# Fitting an antibody to a tryptophan-rich site on a nucleotidyltransferase domain

How can one binder accommodate both large, oily rings and the charges scattered around them? That is the problem posed by this site on a nucleotidyltransferase domain-containing protein from Thermofilum sp. A helix studded with lysine, arginine, serine and tryptophan leads into a loop with further tryptophans, and acidic side chains lie nearby. Every structure and binding effect described here is computed, and none is measured.

Target sequence: MEILVEAVKTVFGEGAEVYVFGSAVEGKLTVDSDVDIAIILEEPPRASREKSRLLSRLWKVMEEKGVPWWYPFEIHLLTKEELSLLEGAKLVRVL

Starting antibody Fv: VH: EVKLVESEGGLVQPGSSMKFSCTASGFTFSSKSMAWVRQVPGKGLEWVANIDRDGSSTDYLDSLKSRFIISRDNAKNILYLQMSSLKSEDTATYYCARLEMKLGLSYWGQGTTLTVSS VL: DIVMTQSQKFMSTSVGDRVSVTCKASQNINFNLAWYQQKPGQSPKALIYSAFERASGVPDRFTGSGSGTDFTLTINNVQSEDLAYFCQQVKSRPLTFGGGTKLEIK

The two are predicted to dock like this:
């Protein structure tokens, strides 16, 4: 998680919040499970192209910092309001 | 300049073994995942295997898993593909390629041809 | 395994045309799609990554679009050297390719 947090700071700045949710925090991980990561931004990109560009930058930085490619991260760029829609889910803040 | 150079191909009989190597230069080899991709003449591309930066994780096309081994020597900047129990359907041009995590194959070698013929 | 489908294996076209090559994934792959170009007698070359982003040195007549399961590579001003195009998903192992689309230049 430390490497993920540093990558997020590099790409999105120090104001971003990061949460882990889904099967990773519910103790239901299998070999096929994703690790769901929410990155909270005040103004996440609306256009698919810009979202893709930001995510590709994040993947590049994570690889440079030594994140193993088999890590099954599923990255979600959300507003604080959108995060509240996960209110029934267990969230673990990591940034 | 990134360069990937595969070893010489060959003609072998069914049941034989063969090992390809790929020499990398122009980038920090130990910091990148690598892949082998093959192309049957006149047909599309087929992913064969990939290996992470330190060799700790490997993945294969399911039909090849029992016969093919991908490995790497980061001290020599060489990627390997060991192939055993070769069949005629393994006849193809094999490419060494650099894999960018979640982004794709950024650089490809020139390719090397394996012919498996009875 | 995620199956990648390029429904047209051959497309007839002429120099100067605009063509669209399609690629469909059997399940959601987000933006984790790459496009490759292969000219006769050459190895494939990276063209588009992350569905939209041109690789280094790729001219802007190539554009990528789509997300999720449906993706398109648009080629403006087709040139005589534009021959075969392949898509690949890179979201999850195994990293499968589409069957390819060959342009037949008239």
């Amino acid at each position: 998680m430390e490497i993920l947090v540093e990558a997020v700071k590099t790409v999105f700045g120090e104001g971003a919040e990061v949460y882990v949710f889904g099967s990773a925090v519910e103790g239901k991980l299998t070999v096929d499970s994703d690790v769901d990561i929410a990155i909270i931004l005040e103004e996440p990109p609306r256009a698919s192209r810009e979202k893709s560009r930001l995510l590709s930058r994040l993947w590049k930085v994570m690889e440079e910092k030594g994140v193993p490619w088999w890590y099954p991260f599923e990255i979600h760029l959300l507003t604080k309001e959108e995060l509240s829609l996960l209110e029934g889910a267990k969230l673990v803040r990591v940034l | 300049e990134v360069k990937l150079v595969e070893s010489e191909g060959g003609l072998v009989q069914p049941g034989s073994s063969m090992k390809f190597s790929c020499t990398a230069s122009g980038f920090t080899f130990s910091s990148k995942s690598m892949a082998w991709v093959r192309q049957v003449p006149g047909k599309g591309l087929e992913w064969v295997a990939n290996i992470d930066r330190d060799g700790s994780s490997t993945d294969y096309l399911d039909s090849l898993k029992s016969r093919f081994i991908i490995s790497r020597d980061n001290a020599k900047n060489i990627l390997y593909l060991q192939m055993s129990s070769l069949k005629s359907e393994d006849t193809a041009t094999y490419y060494c390629a650099r894999l960018e995590m979640k982004l794709g194959l950024s650089y490809w070698g020139q390719g090397t041809t394996l012919t498996v013929s009875s | 395994d995620i199956v990648m489908t390029q429904s047209q294996k051959f497309m007839s076209t002429s120099v100067g045309d605009r063509v669209s090559v399609t690629c469909k994934a059997s399940q959601n792959i987000n933006f984790n799609l790459a496009w490759y170009q292969q000219k006769p007698g050459q190895s494939p070359k990276a063209l588009i990554y992350s569905a939209f982003e041109r690789a280094s040195g790729v001219p802007d007549r190539f554009t990528g679009s789509g997300s999720g399961t449906d993706f398109t590579l648009t080629i403006n001003n087709v040139q005589s050297e534009d021959l075969a195009y392949f898509c690949q998903q890179v979201k999850s192992r195994p990293l499968t390719f589409g069957g390819g689309t060959k342009l037949e230049i008239k």

Antibody residues are marked HC (heavy chain) or LC (light chain), and unmarked residues belong to the target. Numbering runs sequentially along each chain rather than following an antibody scheme. Each design is built from, and compared with, the working design, meaning the best so far.

## The light chain along the helix

What does LC Phe31→Thr do in CDR-L1? Predicted affinity decreases, so the starting antibody remains the working design. The phenylalanine lies across Ser48, Lys51, Ser52 and Leu55, whereas threonine reaches only Ser52, with which it forms a hydrogen bond. LC Arg93 also loses contact with Trp69. The new bond apparently cannot replace the ring's broad coverage of the helix.

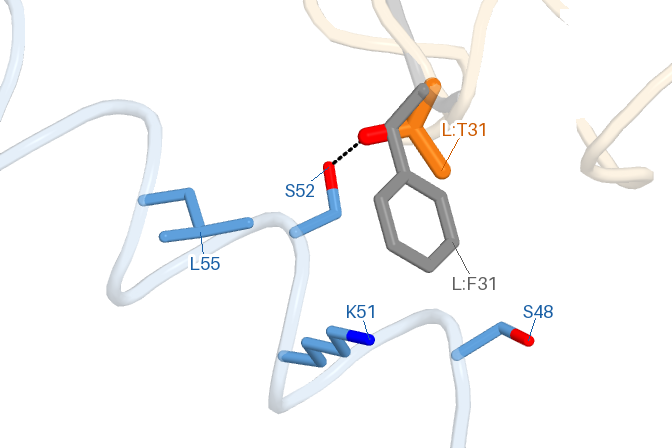
LC Phe31→Thr beside Ser48, Lys51, Ser52 and Leu55, with the old side chain in gray, the new one in orange and target residues in blue. In every panel, a dashed line is a polar contact in that particular model; some don't hold up in repeat predictions, and the text doesn't count them.

How does LC Ser50→Tyr fare in CDR-L2? The modelled interaction gets stronger, and this becomes the working design. Serine offers only a backbone hydrogen bond to Ser52. Tyrosine keeps it, settles against Ser52, Leu55, Ser56 and Trp59, and hydrogen-bonds to Trp59. A ring with a polar tip seems well matched to this partly oily surface, enough to outweigh some lost contact with Trp69 and the replacement of LC Glu53's salt bridge to Arg53 with a hydrogen bond to that residue's backbone.

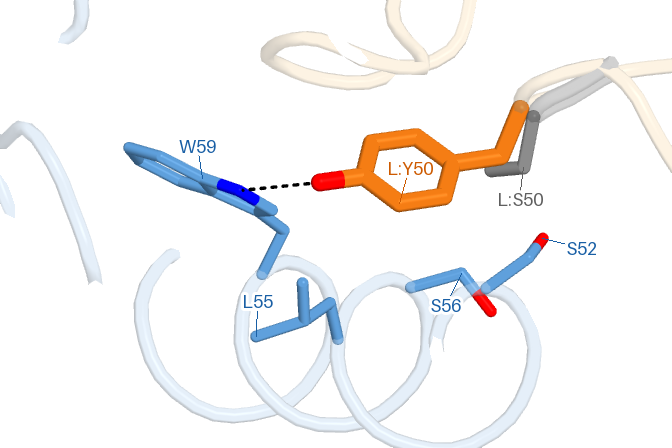
LC Ser50→Tyr with Ser52, Leu55, Ser56 and Trp59.

## CDR-L2 and the heavy-chain loops

What follows from HC Arg53→Asn + HC Lys102→Thr + LC Phe52→Trp + LC Arg54→Thr? The combination is predicted to be deleterious and is set aside. In CDR-H2, asparagine gives up arginine's hydrogen bond to the Glu63 backbone, and in CDR-H3, threonine only grazes Trp59, where lysine rested. LC Trp52 preserves the phenylalanine's contacts, while LC Thr54 removes a positive charge near Arg49. Salt bridges appear elsewhere, but LC Tyr50 loses its bond to Trp59. The shorter heavy-chain side chains are plausible causes, though neither is tested alone.

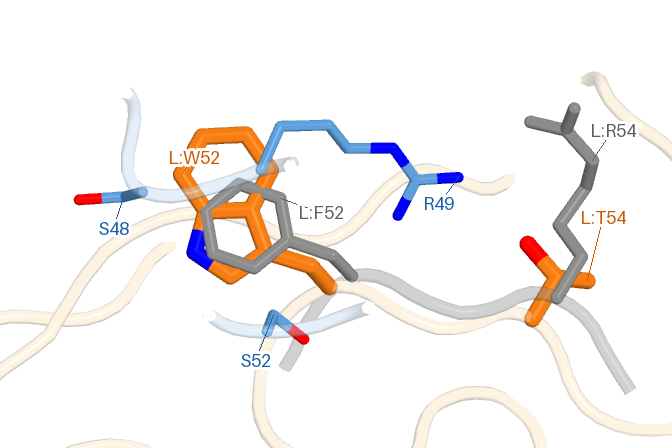
LC Phe52→Trp and LC Arg54→Thr near Ser48, Arg49 and Ser52.

And HC Leu99→Tyr + HC Met101→Arg + LC Tyr50→Val + LC Arg54→Asp? The predicted loss is large, with no reliable model of the complex, and the working design stands. Before the swaps, HC Leu99 touches Trp69, and HC Met101 nestles among Trp59, Met62, Glu63, Val67 and Trp69. Arginine would bring a charge into that mostly nonpolar patch, and valine would remove the LC Tyr50 ring. Either might outweigh any benefit of an aspartate near Arg49, but the effects cannot be separated.

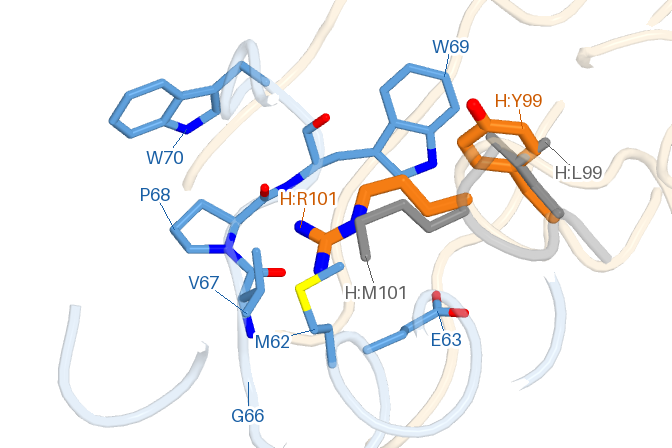
HC Met101→Arg and HC Leu99→Tyr, laid onto the earlier design's pose, with Met62, Glu63 and Gly66 through Trp70.

## The strand and the start of the helix

What happens with LC Lys91→Tyr in CDR-L3? It is predicted to be neutral, and lysine stays. The salt bridge to Glu74 gives way to a hydrogen bond and packing against the same glutamate. The exchange appears even, suggesting that this position does not require a positive charge.

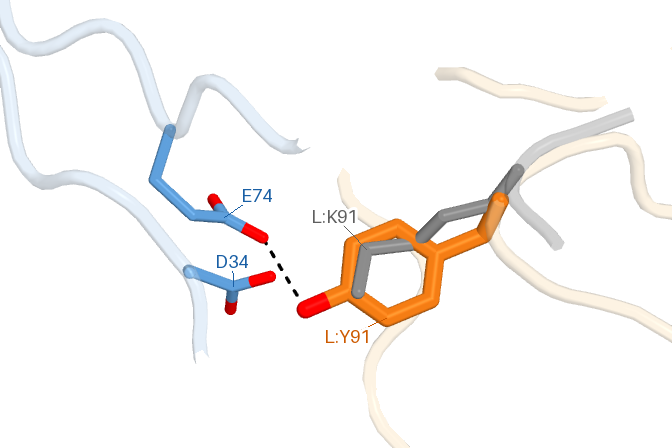
LC Lys91→Tyr with Asp34 and Glu74.

What about LC Phe52→Val in CDR-L2? Predicted affinity decreases sharply, and the swap is dropped. Phenylalanine covers Ser48, Arg49 and Ser52. Valine keeps the backbone hydrogen bond to Arg49 but touches only that residue. Both side chains are hydrophobic, so the ring's size and flat shape probably account for the difference.

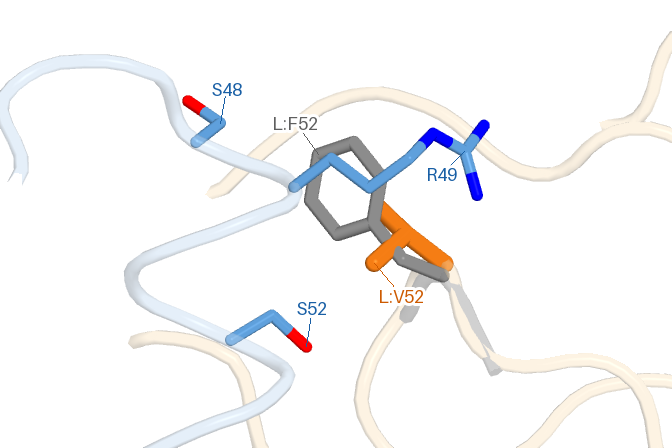
LC Phe52→Val with Ser48, Arg49 and Ser52.

## CDR-H3 and the tryptophan loop

How does HC Leu99→Trp compare? The modelled interaction is essentially unchanged, so leucine is kept. Leucine rests on Trp69, while the larger tryptophan merely brushes Trp69 and Glu63. HC Asn50 and HC Asp52 pick up contact with Trp69, and HC Arg53 with Gly66, as LC Leu95 leaves Trp69. The extra bulk seems only to redistribute the packing.

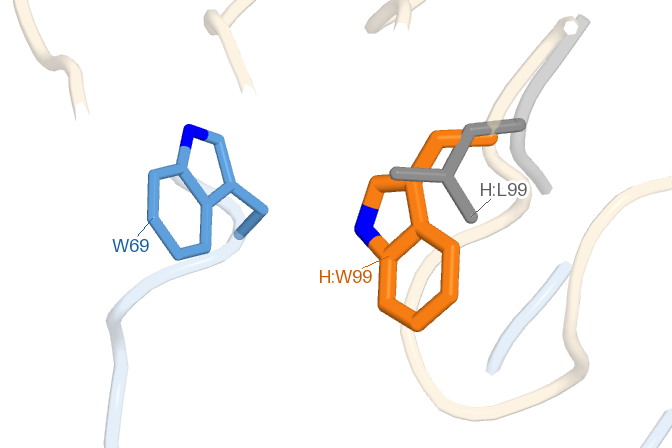
HC Leu99→Trp beside Trp69.

What comes of HC Met101→Ile + HC Leu103→Ile + LC Phe52→Gln + LC Val90→Arg? A large loss is predicted, no convincing pose emerges, and none of the swaps is kept. Branched isoleucine may fit poorly where flexible HC Met101 lies between Trp59 and Trp69, or where HC Leu103 meets Ser56 and Lys60. Glutamine removes the LC Phe52 ring, and arginine puts a charge at a position that skims Trp69. Any of these could contribute.

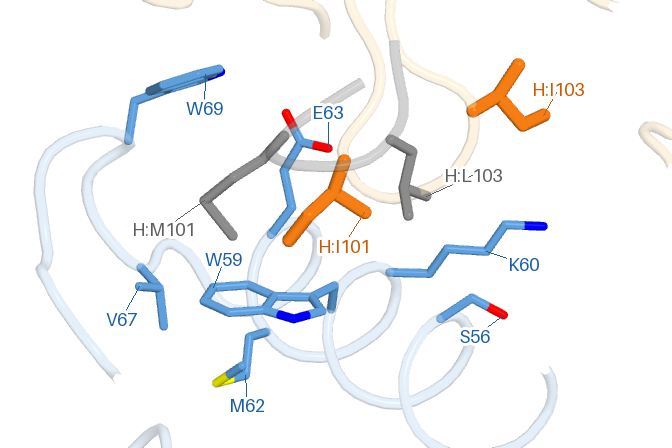
HC Met101→Ile and HC Leu103→Ile, laid onto the earlier design's pose, with Ser56, Trp59, Lys60, Met62, Glu63, Val67 and Trp69.

## The helix face around Leu55 and Trp59

What is the effect of LC Tyr50→Asp? The modelled interaction gets much weaker, leaving no dependable pose, so tyrosine remains. Aspartate is too short to reproduce the ring's reach from Ser52 to Trp59. Yet small, neutral serine supports a complex in the starting antibody, so the likely added problem is a charge buried near Leu55 and Trp59.

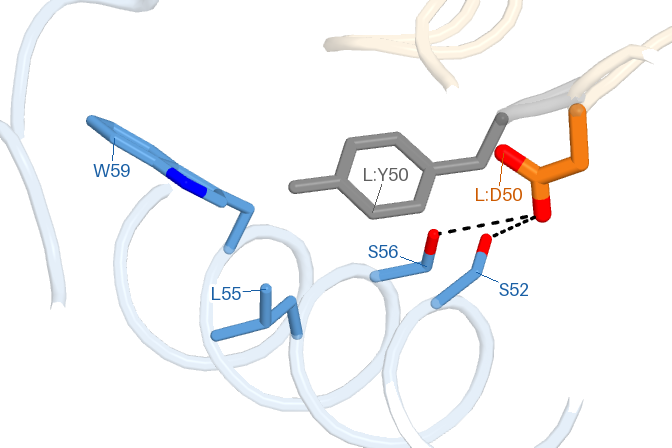
LC Tyr50→Asp with Ser52, Leu55, Ser56 and Trp59.

How about HC Ser57→Ala + LC Tyr50→Arg + LC Val90→Ser + LC Lys91→Asn? Predicted affinity falls steeply, the complex cannot be placed with confidence, and the design is discarded. HC Ser57 and LC Val90 have only glancing contact with Trp70 and Trp69, respectively. The other swaps remove the tyrosine from the helix and the salt bridge to Glu74. The result fits the idea that charge is unwelcome at LC position 50, without isolating that cause.

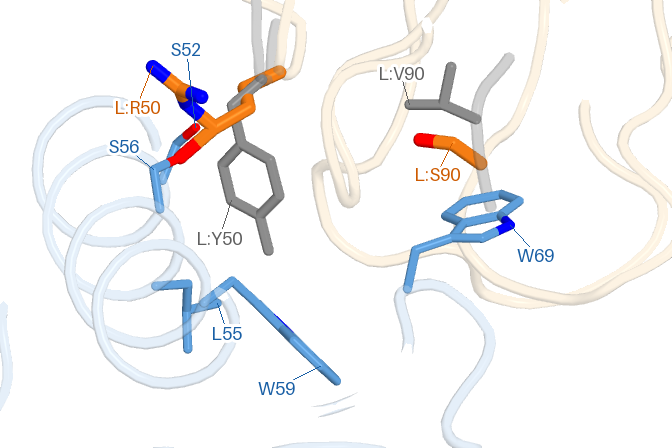
LC Tyr50→Arg and LC Val90→Ser with Ser52, Leu55, Ser56, Trp59 and Trp69.

## Around Arg49 and the neighbouring loops

What does LC Phe52→Tyr change? Predicted affinity holds about level, and phenylalanine is retained. Tyrosine covers Ser48, Arg49 and Ser52 just as phenylalanine does, although the backbone hydrogen bond to Arg49 is absent in this model. The hydroxyl finds no evident partner.

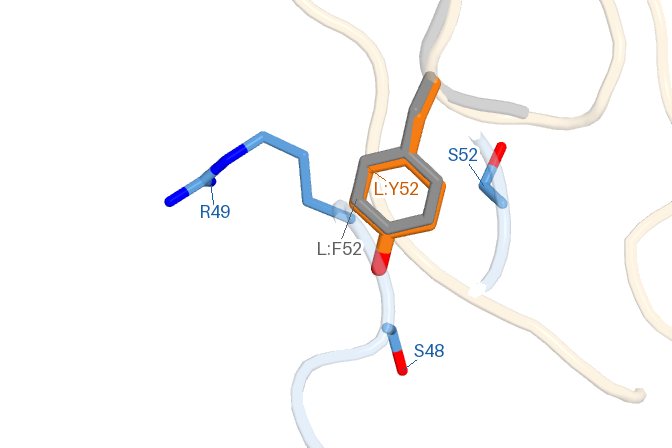
LC Phe52→Tyr with Ser48, Arg49 and Ser52.

What results from HC Lys102→Arg + LC Glu53→Gln? The pair brings a predicted gain and becomes the working design. Arginine keeps lysine's contact with Trp59 and adds a hydrogen bond to the Phe73 backbone. Glutamine, like glutamate, bonds to Ser52 and lies against Arg53, but its bond to the target backbone shifts from Arg53 to Arg49. LC Gly64 also gains a backbone bond to Arg49, and HC Met101 trades Met62 for Pro68. Both new side chains are versatile hydrogen-bond donors, which may explain the gain, though their shares are unknown.

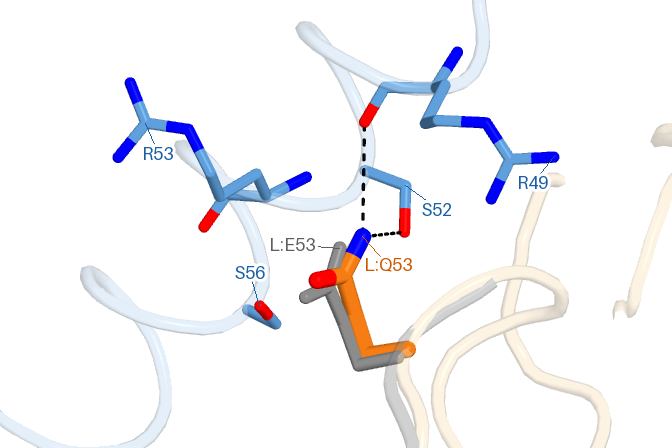
LC Glu53→Gln with Arg49, Ser52, Arg53 and Ser56.

Where does HC Ser31→Asp + HC Asn50→Arg + LC Phe31→Ile + LC Leu95→Phe lead? It is predicted to be strongly deleterious, yields no trustworthy pose, and is not carried forward. Aspartate would place a negative charge near Glu63, while arginine and phenylalanine would add bulk beside Trp69. Isoleucine removes the ring spanning Ser48 to Leu55, echoing the earlier threonine swap. Repulsion, crowding and lost coverage are all possible explanations.

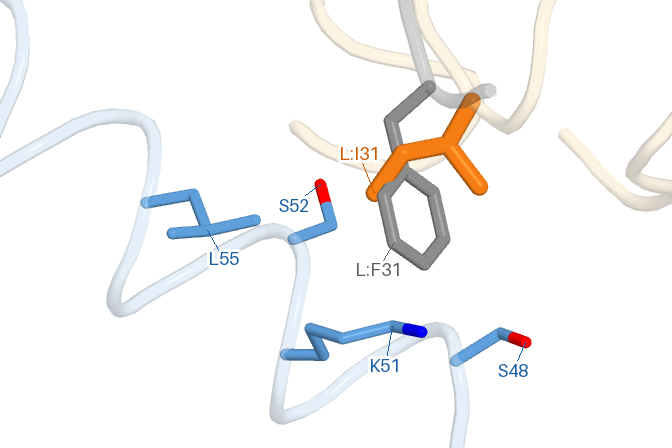
LC Phe31→Ile with Ser48, Lys51, Ser52 and Leu55.

How does LC Phe52→Tyr behave in the current working design? It is again predicted to be neutral and is not adopted. This time tyrosine preserves both the packing and the backbone bond to Arg49, while LC Gly64 loses its own bond to that residue. The two rings appear interchangeable.

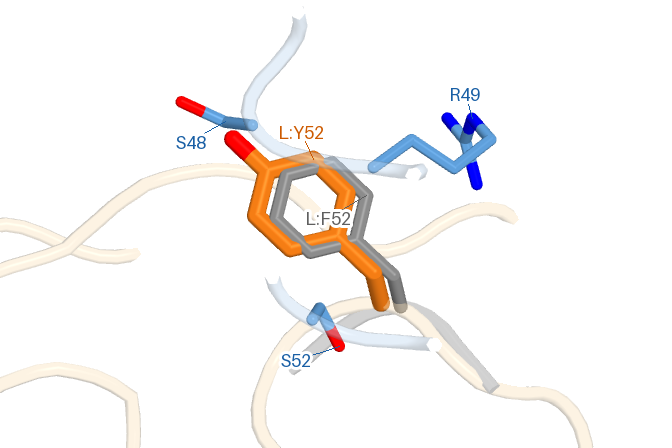
LC Phe52→Tyr beside Ser48, Arg49 and Ser52.

What does HC Asn50→Thr + LC Phe52→Tyr + LC Val90→Leu + LC Pro94→Lys produce? Predicted affinity increases, making this the working design. In CDR-H2, threonine packs against Trp69, which asparagine scarcely reached. LC Tyr52 keeps the ring's contacts, and neither CDR-L3 position touches the target consistently, before or after. HC Ser33 now meets Trp69 and HC Lys32 packs against Glu63, although HC Met101 loses its backbone bond to Glu63. HC Arg102 leaves Trp59 and Phe73 to bond with the Trp69 backbone. A closer fit around Trp69 may be responsible, but no single swap can be credited, and the tyrosine is predicted to be neutral alone.

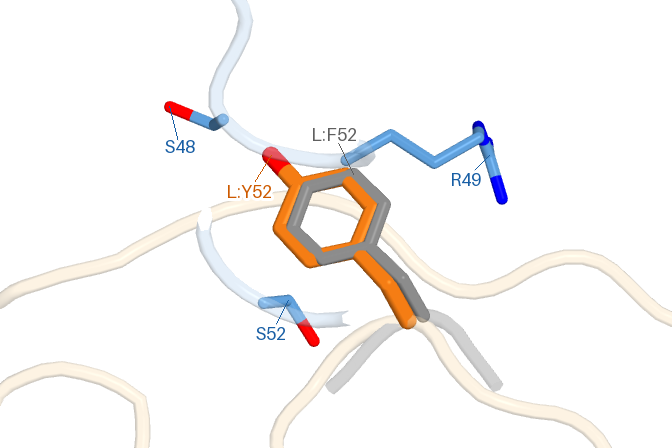
LC Phe52→Tyr with Ser48, Arg49 and Ser52 of the target helix.

## The whole interface

This last design is the best overall, with a confidently modelled interface and a large predicted gain over the start. It carries HC Asn50→Thr + HC Lys102→Arg + LC Ser50→Tyr + LC Phe52→Tyr + LC Glu53→Gln + LC Val90→Leu + LC Pro94→Lys.

Final Fv: VH: EVKLVESEGGLVQPGSSMKFSCTASGFTFSSKSMAWVRQVPGKGLEWVATIDRDGSSTDYLDSLKSRFIISRDNAKNILYLQMSSLKSEDTATYYCARLEMRLGLSYWGQGTTLTVSS VL: DIVMTQSQKFMSTSVGDRVSVTCKASQNINFNLAWYQQKPGQSPKALIYYAYQRASGVPDRFTGSGSGTDFTLTINNVQSEDLAYFCQQLKSRKLTFGGGTKLEIK

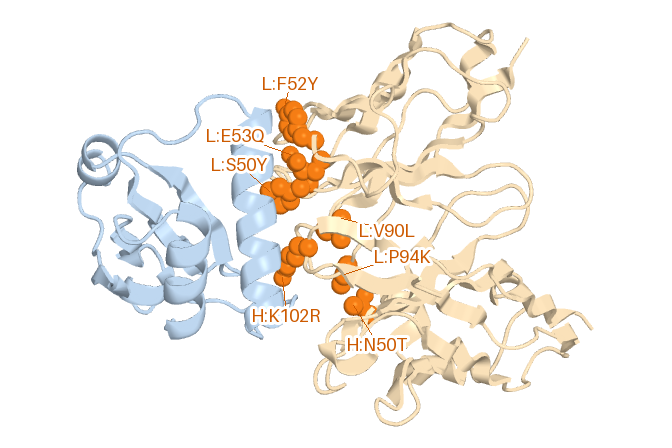
The final complex, with the target in pale blue, the binder in pale orange and side chains that differ from the start as orange spheres.

The predictions favor aromatic rings along the helix from Ser48 to Trp59: phenylalanine at LC 31, tyrosine at LC 50, and either at LC 52. These positions have the clearest support from single swaps. Opposite Glu74, LC 91 accepts lysine or tyrosine, both able to donate a hydrogen bond.

With less certainty, because the evidence comes from combined swaps, they favor flexible, nonpolar methionine at HC 101 between Trp59 and Trp69, leucine at HC 103 against the helix, and compact threonine at HC 50 beside Trp69. Arginine at HC 53 and HC 102 and glutamine at LC 53 supply hydrogen bonds to the target backbone.

The predictions argue against small replacements for the rings at LC 31 and LC 52, and against charge at LC 50, particularly aspartate. Extra bulk at HC 99 brings no predicted benefit.